# Minibinder mutations against a Heimdallarchaeota AsnC/Lrp domain

A phenylalanine stood out from the target's β-sheet, beneath the second helix of a 74-residue starting minibinder. The binder's first helix lay across the same sheet, and its second strand paired with the sheet's edge. The target was the transcription regulator AsnC/Lrp ligand binding domain-containing protein from Candidatus Heimdallarchaeota archaeon LC_3.

Target sequence: MAIIFVLIKCQTGFEKVVKSSIEKMARLVDRIDIVTGEYDLIVQLRAETSGELQRMVLGKLRNIPNIIQTVSLTVIET

Starting binder: QRIVVESEGYTVIVDVDPRDGEEESEAAQRRRLRSAFRTARLQLRLMERERGRVDPETLESLRAIIEALARALA

This is the structural model for those sequences.
């Protein structure tokens, strides 16, 4: 089991649209929080392997319009 | 750009997506790590207010992230 947190900066005014686009992604999305400060959204993803999560982040999130920047924080228990 | 931080019991991978297509300087990368650190701490405070609704693995993971970022910034 792997957990990833994705910090997202959106174009101003598009936070809800981006959130909605992410919610349409597969059941891997645990929760999405709208936050204040330097980022606009935090997305929590969960899957059996970190490879599956990393492929999701690289393939789907990066292609969502109106995202300016992402930072992915993947946690692997050793 | 990928940064791997080892901590006892955890490996944390930090992946920064350079949206403007430019290579990030070391200073810019450090600023993004500091921003991520602040954001993760705020998220932990939010989740602690909801402790009964947030599973322990999620809280542990977020704490590991904060510790790893603190070590990377030290």
């Amino acid at each position: 089991m792997a957990i990833i947190f994705v910090l997202i900066k959106c174009q101003t005014g598009f936070e809800k649209v981006v959130k909605s686009s992410i919610e349409k992604m597969a059941r891997l999305v645990d929760r999405i929080d709208i936050v204040t400060g330097e980022y606009d959204l935090i997305v929590q993803l969960r899957a059996e392997t970190s490879g599956e999560l990393q492929r999701m982040v690289l393939g789907k999130l990066r292609n969502i319009p109106n995202i300016i920047q992402t930072v992915s924080l993947t946690v692997i228990e050793t | 750009q990928r940064i791997v931080v080892e901590s006892e019991g955890y490996t944390v991978i930090v992946d920064v997506d350079p949206r403007d297509g430019e290579e990030e300087s070391e200073a810019a990368q450090r600023r993004r790590l500091r921003s991520a650190f602040r954001t993760a701490r705020l998220q932990l405070r939010l989740m602690e207010r909801e402790r009964g609704r947030v599973d322990p693995e999620t809280l542990e993971s977020l704490r590991a992230i904060i510790e790893a970022l603190a070590r990377a910034l030290a």

Nothing was measured experimentally: all structures and outcomes were computational predictions. Each variant was made from, and compared with, the best design so far, called the reference. Residues belong to the binder unless marked as the target's.

## The charged rim

The first variant combined aspartate 17 to glutamate, glutamate 50 to asparagine and glutamate 57 to arginine, and the calculation rated it level with the reference. Position 17 on the pairing strand lost its salt bridge to target Arg62, loop position 50 lost its bridge to target Arg31, and Arg57 brought a like charge near target Arg46. These charges appeared to matter little in sum. The reference was kept.

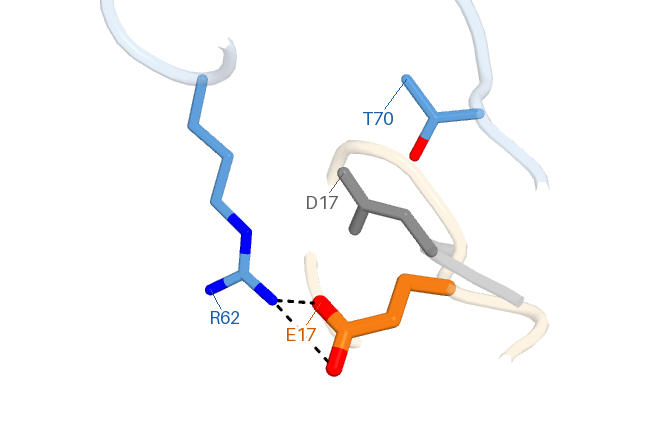
Aspartate 17 to glutamate beside target Arg62 and Thr70, with the old side chain gray, the new one orange and target residues blue. Throughout, dashed lines are the polar contacts of just the one model drawn; the description keeps to bonds found in a majority of the models.

Glycine 9 to histidine, aspartate 55 to lysine and leucine 62 to histidine were together disfavored. His9 kept backbone pairing with target Thr78, but loop residue 55 gave up its salt bridge to target Arg46, and His62 set a more polar group against target Phe5. Either of the latter changes could have been responsible.

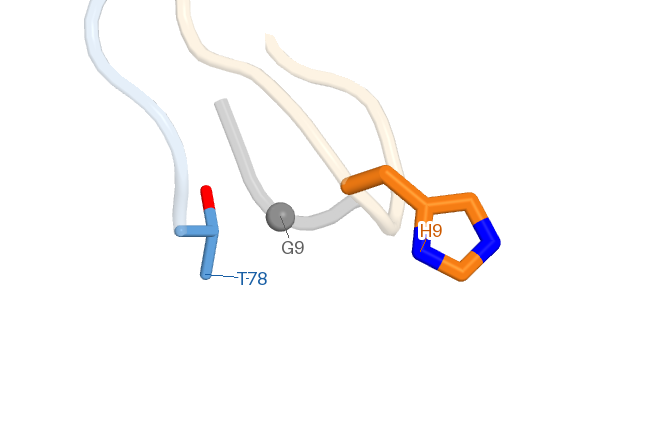
Glycine 9 to histidine, with target Thr78.

## The second helix and target Phe5

Serine 61 to alanine was favored by the calculation and became the reference. The serine had rested against target Val75, whereas alanine also touched target Ile3. Removing the hydroxyl probably suited this nonpolar patch, and alanine is also a better helix former.

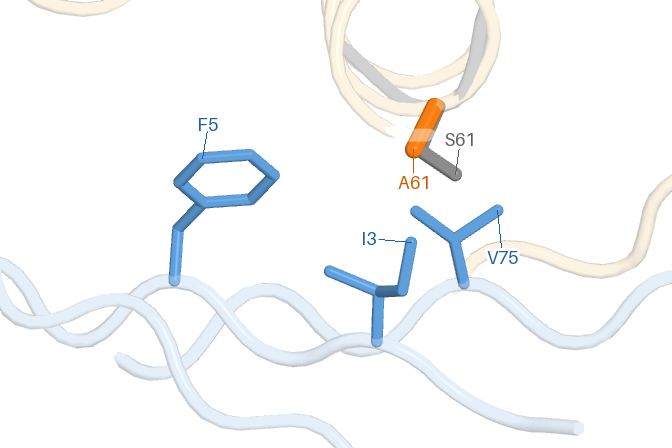
Serine 61 to alanine among target Ile3, Phe5 and Val75.

The calculation disfavored leucine 62 to alanine. Leucine had covered the ring of target Phe5, which the lone methyl group scarcely reached. Since this was the only mutation, it suggested that position 62 needed hydrophobic bulk.

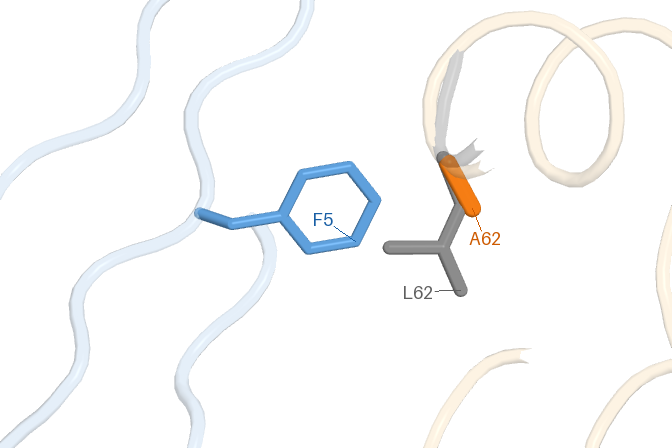
Leucine 62 to alanine, opposite target Phe5.

A variant with arginine 19 to serine, glutamate 50 to isoleucine and leucine 62 to lysine was also disfavored. Loop residue 19 lost its hydrogen bonds to the backbone of target Arg62 and Ile67, and position 50 lost its salt bridge. Lys62 still lay against target Phe5, where its charge may have been costly to shield from water.

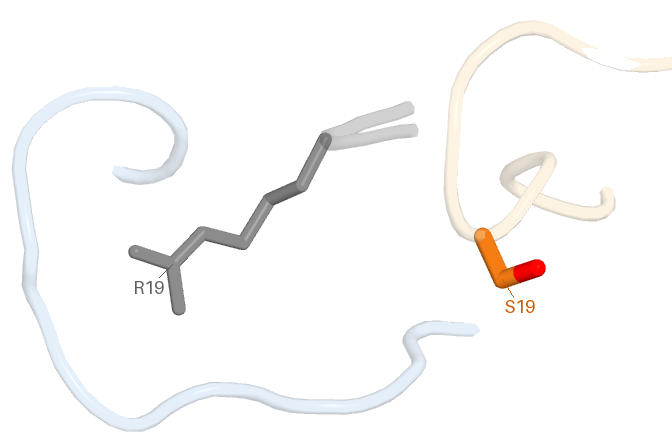
Arginine 19 to serine, with the old binder laid onto the new pose and no target residue near enough to draw.

## The paired strand and neighboring helices

Isoleucine 13 to glutamine made no appreciable difference and was not carried forward. Both residues paired with target Thr74 through the backbone, an interaction largely independent of the side chain.

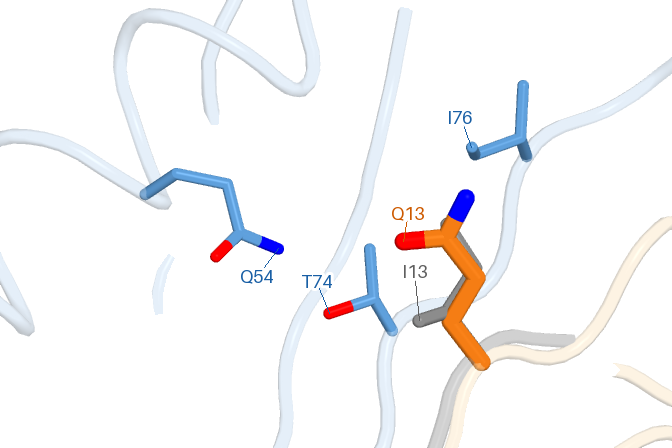
Isoleucine 13 to glutamine near target Gln54, Thr74 and Ile76.

Threonine 11 to valine, arginine 38 to aspartate and isoleucine 65 to methionine were strongly disfavored as a set. Val11 stayed paired with target Ile76 and added contact with target Thr78. On the first helix, the charge reversal removed a salt bridge to target Glu38. On the second, Met65 kept target Phe5 and Leu73 but left target Val75, while Leu62 came off target Phe5. Both electrostatics and disturbed packing were plausible causes.

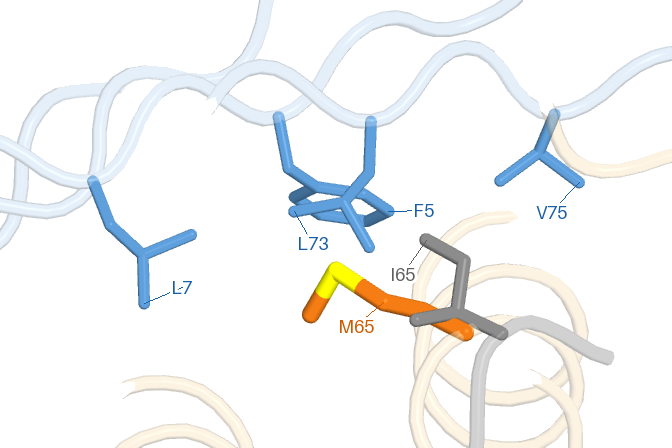
Isoleucine 65 to methionine, with target Phe5, Leu7, Leu73 and Val75.

Combining tyrosine 10 to histidine, valine 14 to isoleucine and isoleucine 65 to alanine was favored, and all three entered the reference. His10 stayed on target Val75, trading contact with target Glu77 for a backbone hydrogen bond to target Thr78. Ile14 and Ala65 both remained against target Leu73. Although position 65 withdrew from target Phe5 and Val75, Ala61 now reached the former and Val12 the latter. The smaller residue may have let the helix settle closer, but its effect was not isolated.

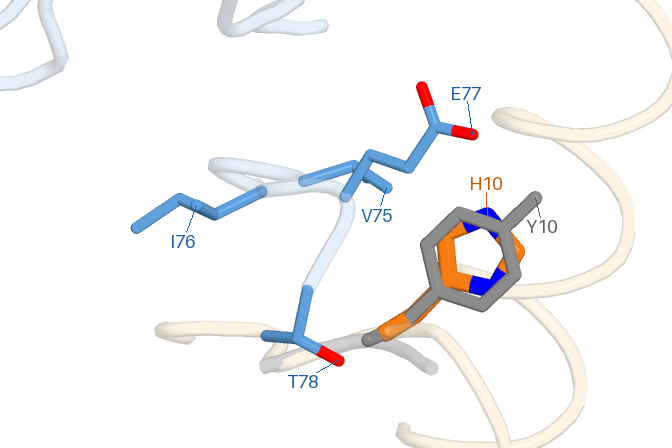
Tyrosine 10 to histidine alongside target Val75, Ile76, Glu77 and Thr78.

The next variant, isoleucine 13 to valine with leucine 42 to tyrosine and aspartate 55 to valine, was heavily disfavored. Val13 preserved the strand pairing, and position 42 only grazed target Thr36 before and after. Val55 could not bridge to target Arg46, and the link between Arg38 and target Glu38 also disappeared. Lost charge pairing seemed the likeliest explanation.

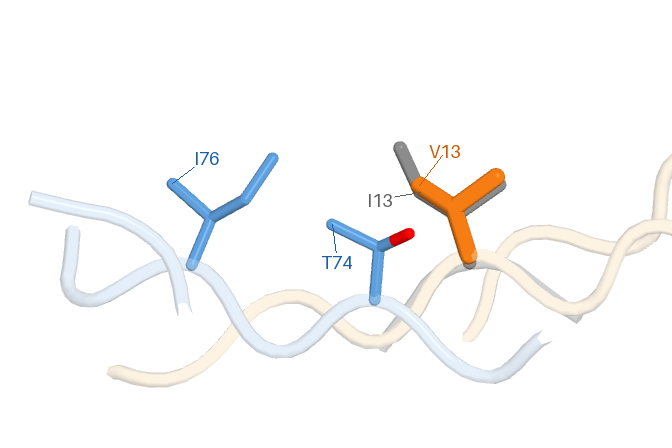
Isoleucine 13 to valine, with target Thr74 and Ile76.

## The sheet face and flanking loops

Aspartate 20 to phenylalanine, alanine 61 to leucine and leucine 62 to isoleucine were jointly disfavored. Phe20 gave its loop new contacts with target Ile67, Ile68 and Thr70, and positions 61 and 62 kept their partners. However, Asp55 parted from target Arg46 and Thr58 from target Phe5, as though the larger Leu61 had propped up the helix.

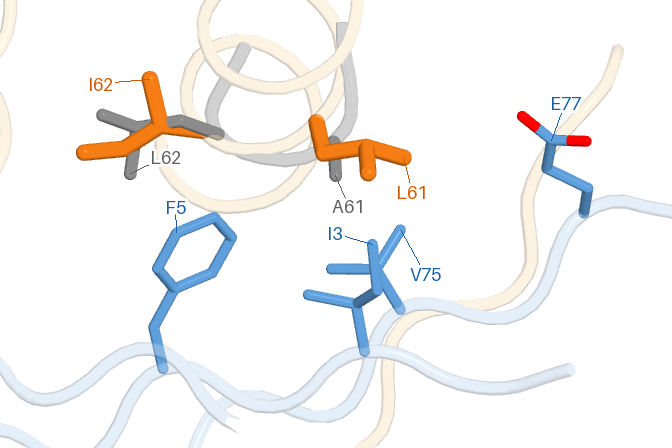
Alanine 61 to leucine and leucine 62 to isoleucine over target Ile3, Phe5, Val75 and Glu77.

With arginine 2 to serine, alanine 36 to tyrosine and leucine 42 to serine, the design was strongly disfavored. It could not be placed reliably on the target, so its new contacts were unknown. Arg2 and Leu42 had been peripheral, whereas Ala36 on the first helix had sat directly on target Val71, where a tyrosine may not have fitted.

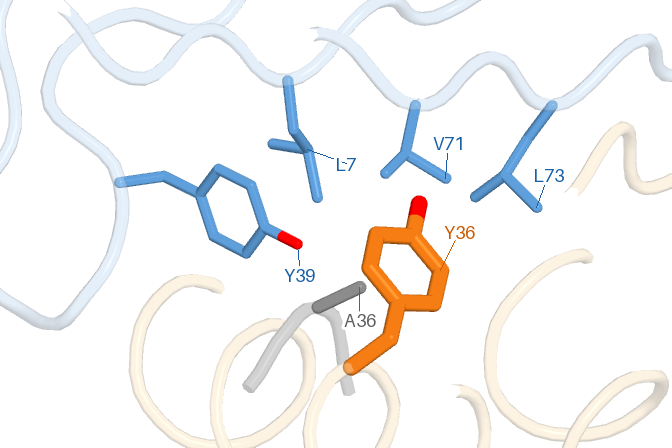
Alanine 36 to tyrosine, with target Leu7, Tyr39, Val71 and Leu73.

Valine 12 to alanine, valine 54 to phenylalanine and leucine 69 to valine were disfavored by a wide margin. The shortened residues 12 and 69 no longer packed against target Val75 and Leu73, respectively. Phe54 reached from its loop to target Asp33 and Val35, and the binder shifted. The new peripheral contact apparently could not make up for thinner central packing, and may itself have displaced the binder.

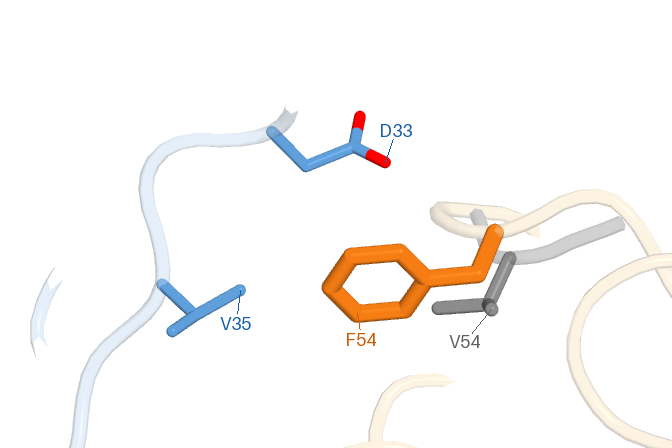
Valine 54 to phenylalanine near target Asp33 and Val35, with the old binder laid onto the new pose.

Aspartate 17 to glutamate, arginine 19 to valine and leucine 62 to isoleucine left the prediction essentially unchanged, so the reference stood. Glu17 retained the salt bridge to target Arg62, and position 19 was marginal before and after. Ile62 still covered target Phe5, which pointed away from it as the cause of the earlier setback with Phe20 and Leu61.

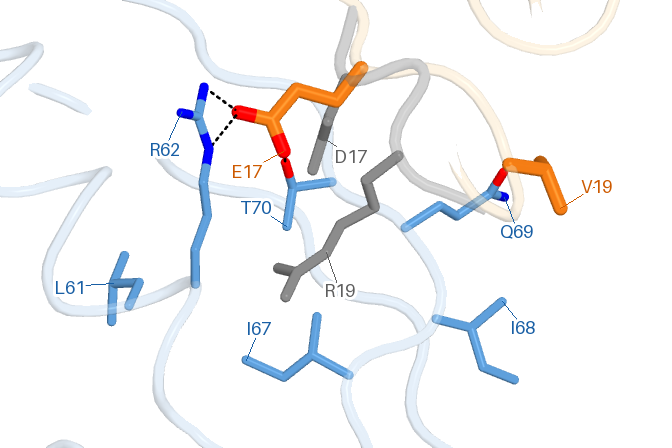
Aspartate 17 to glutamate and arginine 19 to valine beside target Leu61, Arg62 and Ile67 through Thr70.

A variant carrying alanine 36 to valine, alanine 61 to isoleucine and leucine 62 to phenylalanine was disfavored. Val36 extended its contacts from target Val71 to target Leu7 and Tyr39, and the other two kept their partners. Yet Asp55 again lost target Arg46 when position 61 grew, consistent with crowding under the second helix.

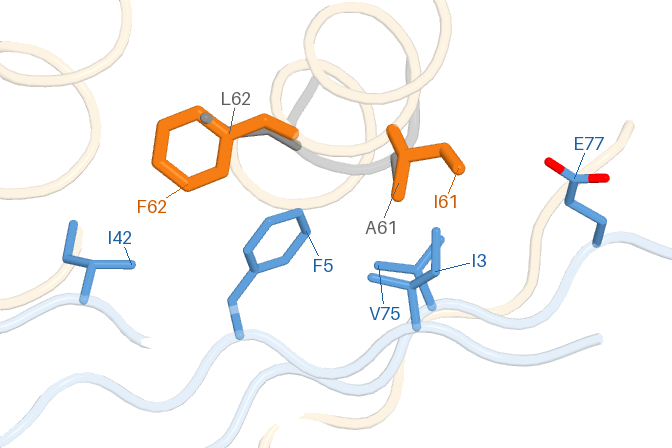
Alanine 61 to isoleucine and leucine 62 to phenylalanine, with target Ile3, Phe5, Ile42, Val75 and Glu77.

## The strand's far end and its surroundings

Arginine 2 to proline, aspartate 17 to leucine and glutamate 22 to phenylalanine were neither favored nor disfavored, and were not kept. Pro2 and Phe22 made no lasting contact. Leu17 lost the salt bridge to target Arg62 but still paired with the backbone of target Thr70, again suggesting that the bridge was dispensable.

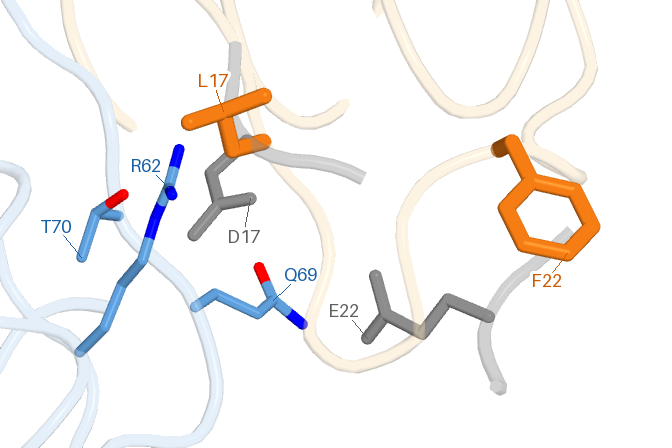
Aspartate 17 to leucine and glutamate 22 to phenylalanine, with target Arg62, Gln69 and Thr70.

The calculation was indifferent to aspartate 15 to methionine, and the aspartate stayed. As at position 13, the contact ran through the backbone, here to target Ser72, and survived a very different side chain.

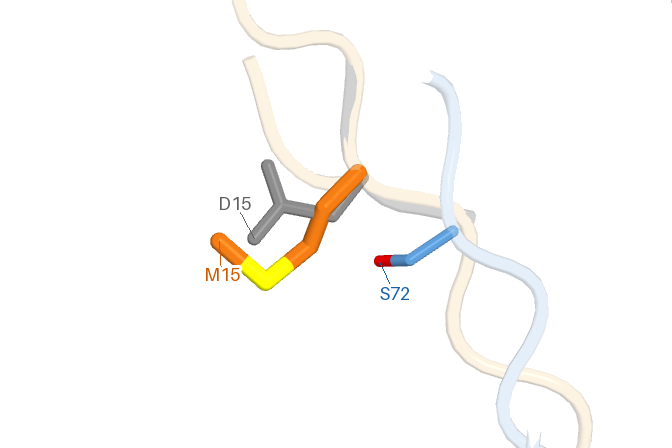
Aspartate 15 to methionine across from target Ser72.

Proline 18 to arginine, arginine 32 to threonine and leucine 46 to methionine were favored and formed the new reference. Arg18 lay against target Gln69, where proline had made no stable contact. On the first helix, Thr32 gave up hydrogen bonds to target Tyr39 and Gln69, and Met46 only brushed target Asp33. Arg19 gained backbone pairing with target Ile68 and a hydrogen bond to the backbone of target Leu61. Removing the rigid proline may have let the strand pair further, though it was not tested alone.

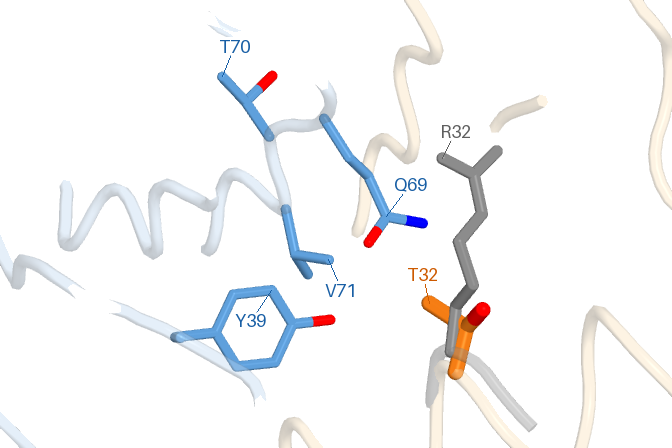
Arginine 32 to threonine near target Tyr39, Gln69, Thr70 and Val71.

Valine 16 to serine, glutamate 50 to aspartate and leucine 62 to tryptophan came out even with the reference and were set aside. Ser16 loosened contact with target Val71, and Asp50 lost the bridge to target Arg31. Trp62 covered target Phe5 and also reached target Ile42. The changes were either individually small or offset one another.

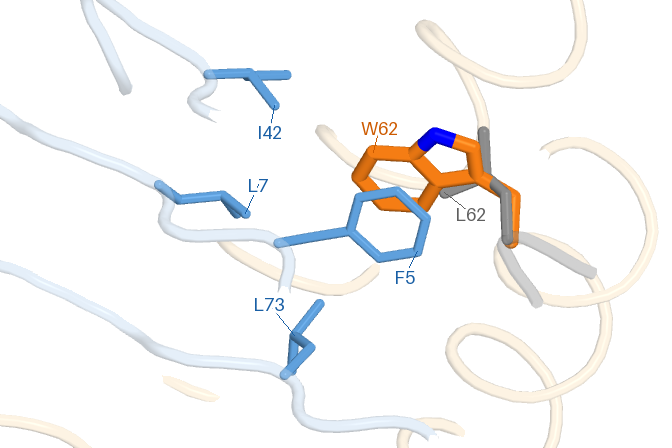
Leucine 62 to tryptophan among target Phe5, Leu7, Ile42 and Leu73.

For aspartate 17 to arginine, arginine 19 to tyrosine and glutamate 24 to alanine, the calculation showed no preference. Arg17 faced target Arg62 with a like charge, and Tyr19 lost arginine's hydrogen bonds to target Leu61 and Ile64 while adding contact with target Thr70. Position 24 stayed off the interface. Backbone pairing with target Thr70 and Ile68 persisted, which may explain the tolerance.

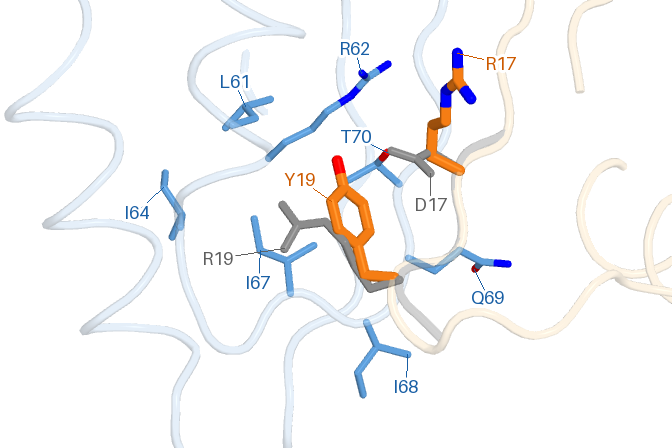
Arginine 19 to tyrosine and aspartate 17 to arginine, with target Leu61, Arg62, Ile64 and Ile67 through Thr70.

## The whole interface

The best design was the reference that introduced Arg18, Thr32 and Met46, on top of Ala61, His10, Ile14 and Ala65. The calculation strongly favored it over the start and predicted its interface with confidence.

Final binder: QRIVVESEGHTVIIDVDRRDGEEESEAAQRRTLRSAFRTARLQLRMMERERGRVDPETLEALRAAIEALARALA

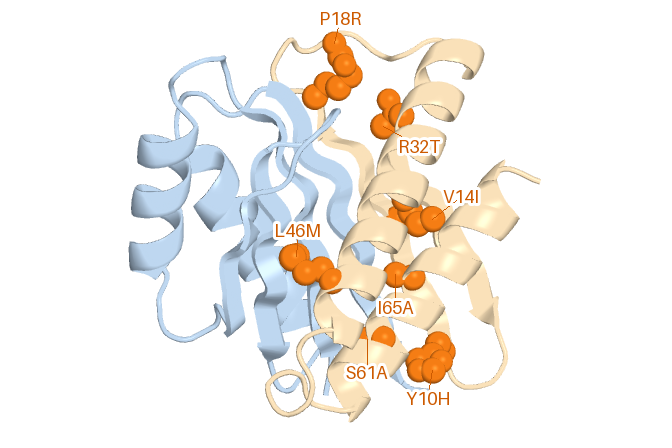
The final complex, with the target pale blue, the binder pale orange and side chains that differ from the start as orange spheres.

The predictions favored a binder whose residues 9 to 19 paired along the target's edge from Thr78 back to Ile68. Side chains at 13, 15 and 17 could vary, while nonpolar Val12 and Ile14 met target Val75 and Leu73. The longest pairing came without proline at 18.

Over the sheet, they favored alanine at 61 and a sizeable hydrophobic residue at 62 against target Phe5, the preferences supported by single mutations. Combined mutations pointed to small residues at 36 and 65, leucine at 69, and aspartate at 55 opposite target Arg46. The salt bridges from 17 and 50 appeared optional. The features to avoid, mostly inferred from combinations, were bulk at 36 or 61, a small or polar residue at 62, shorter side chains at 12 and 69, an acid at 38 and loss of the acid at 55.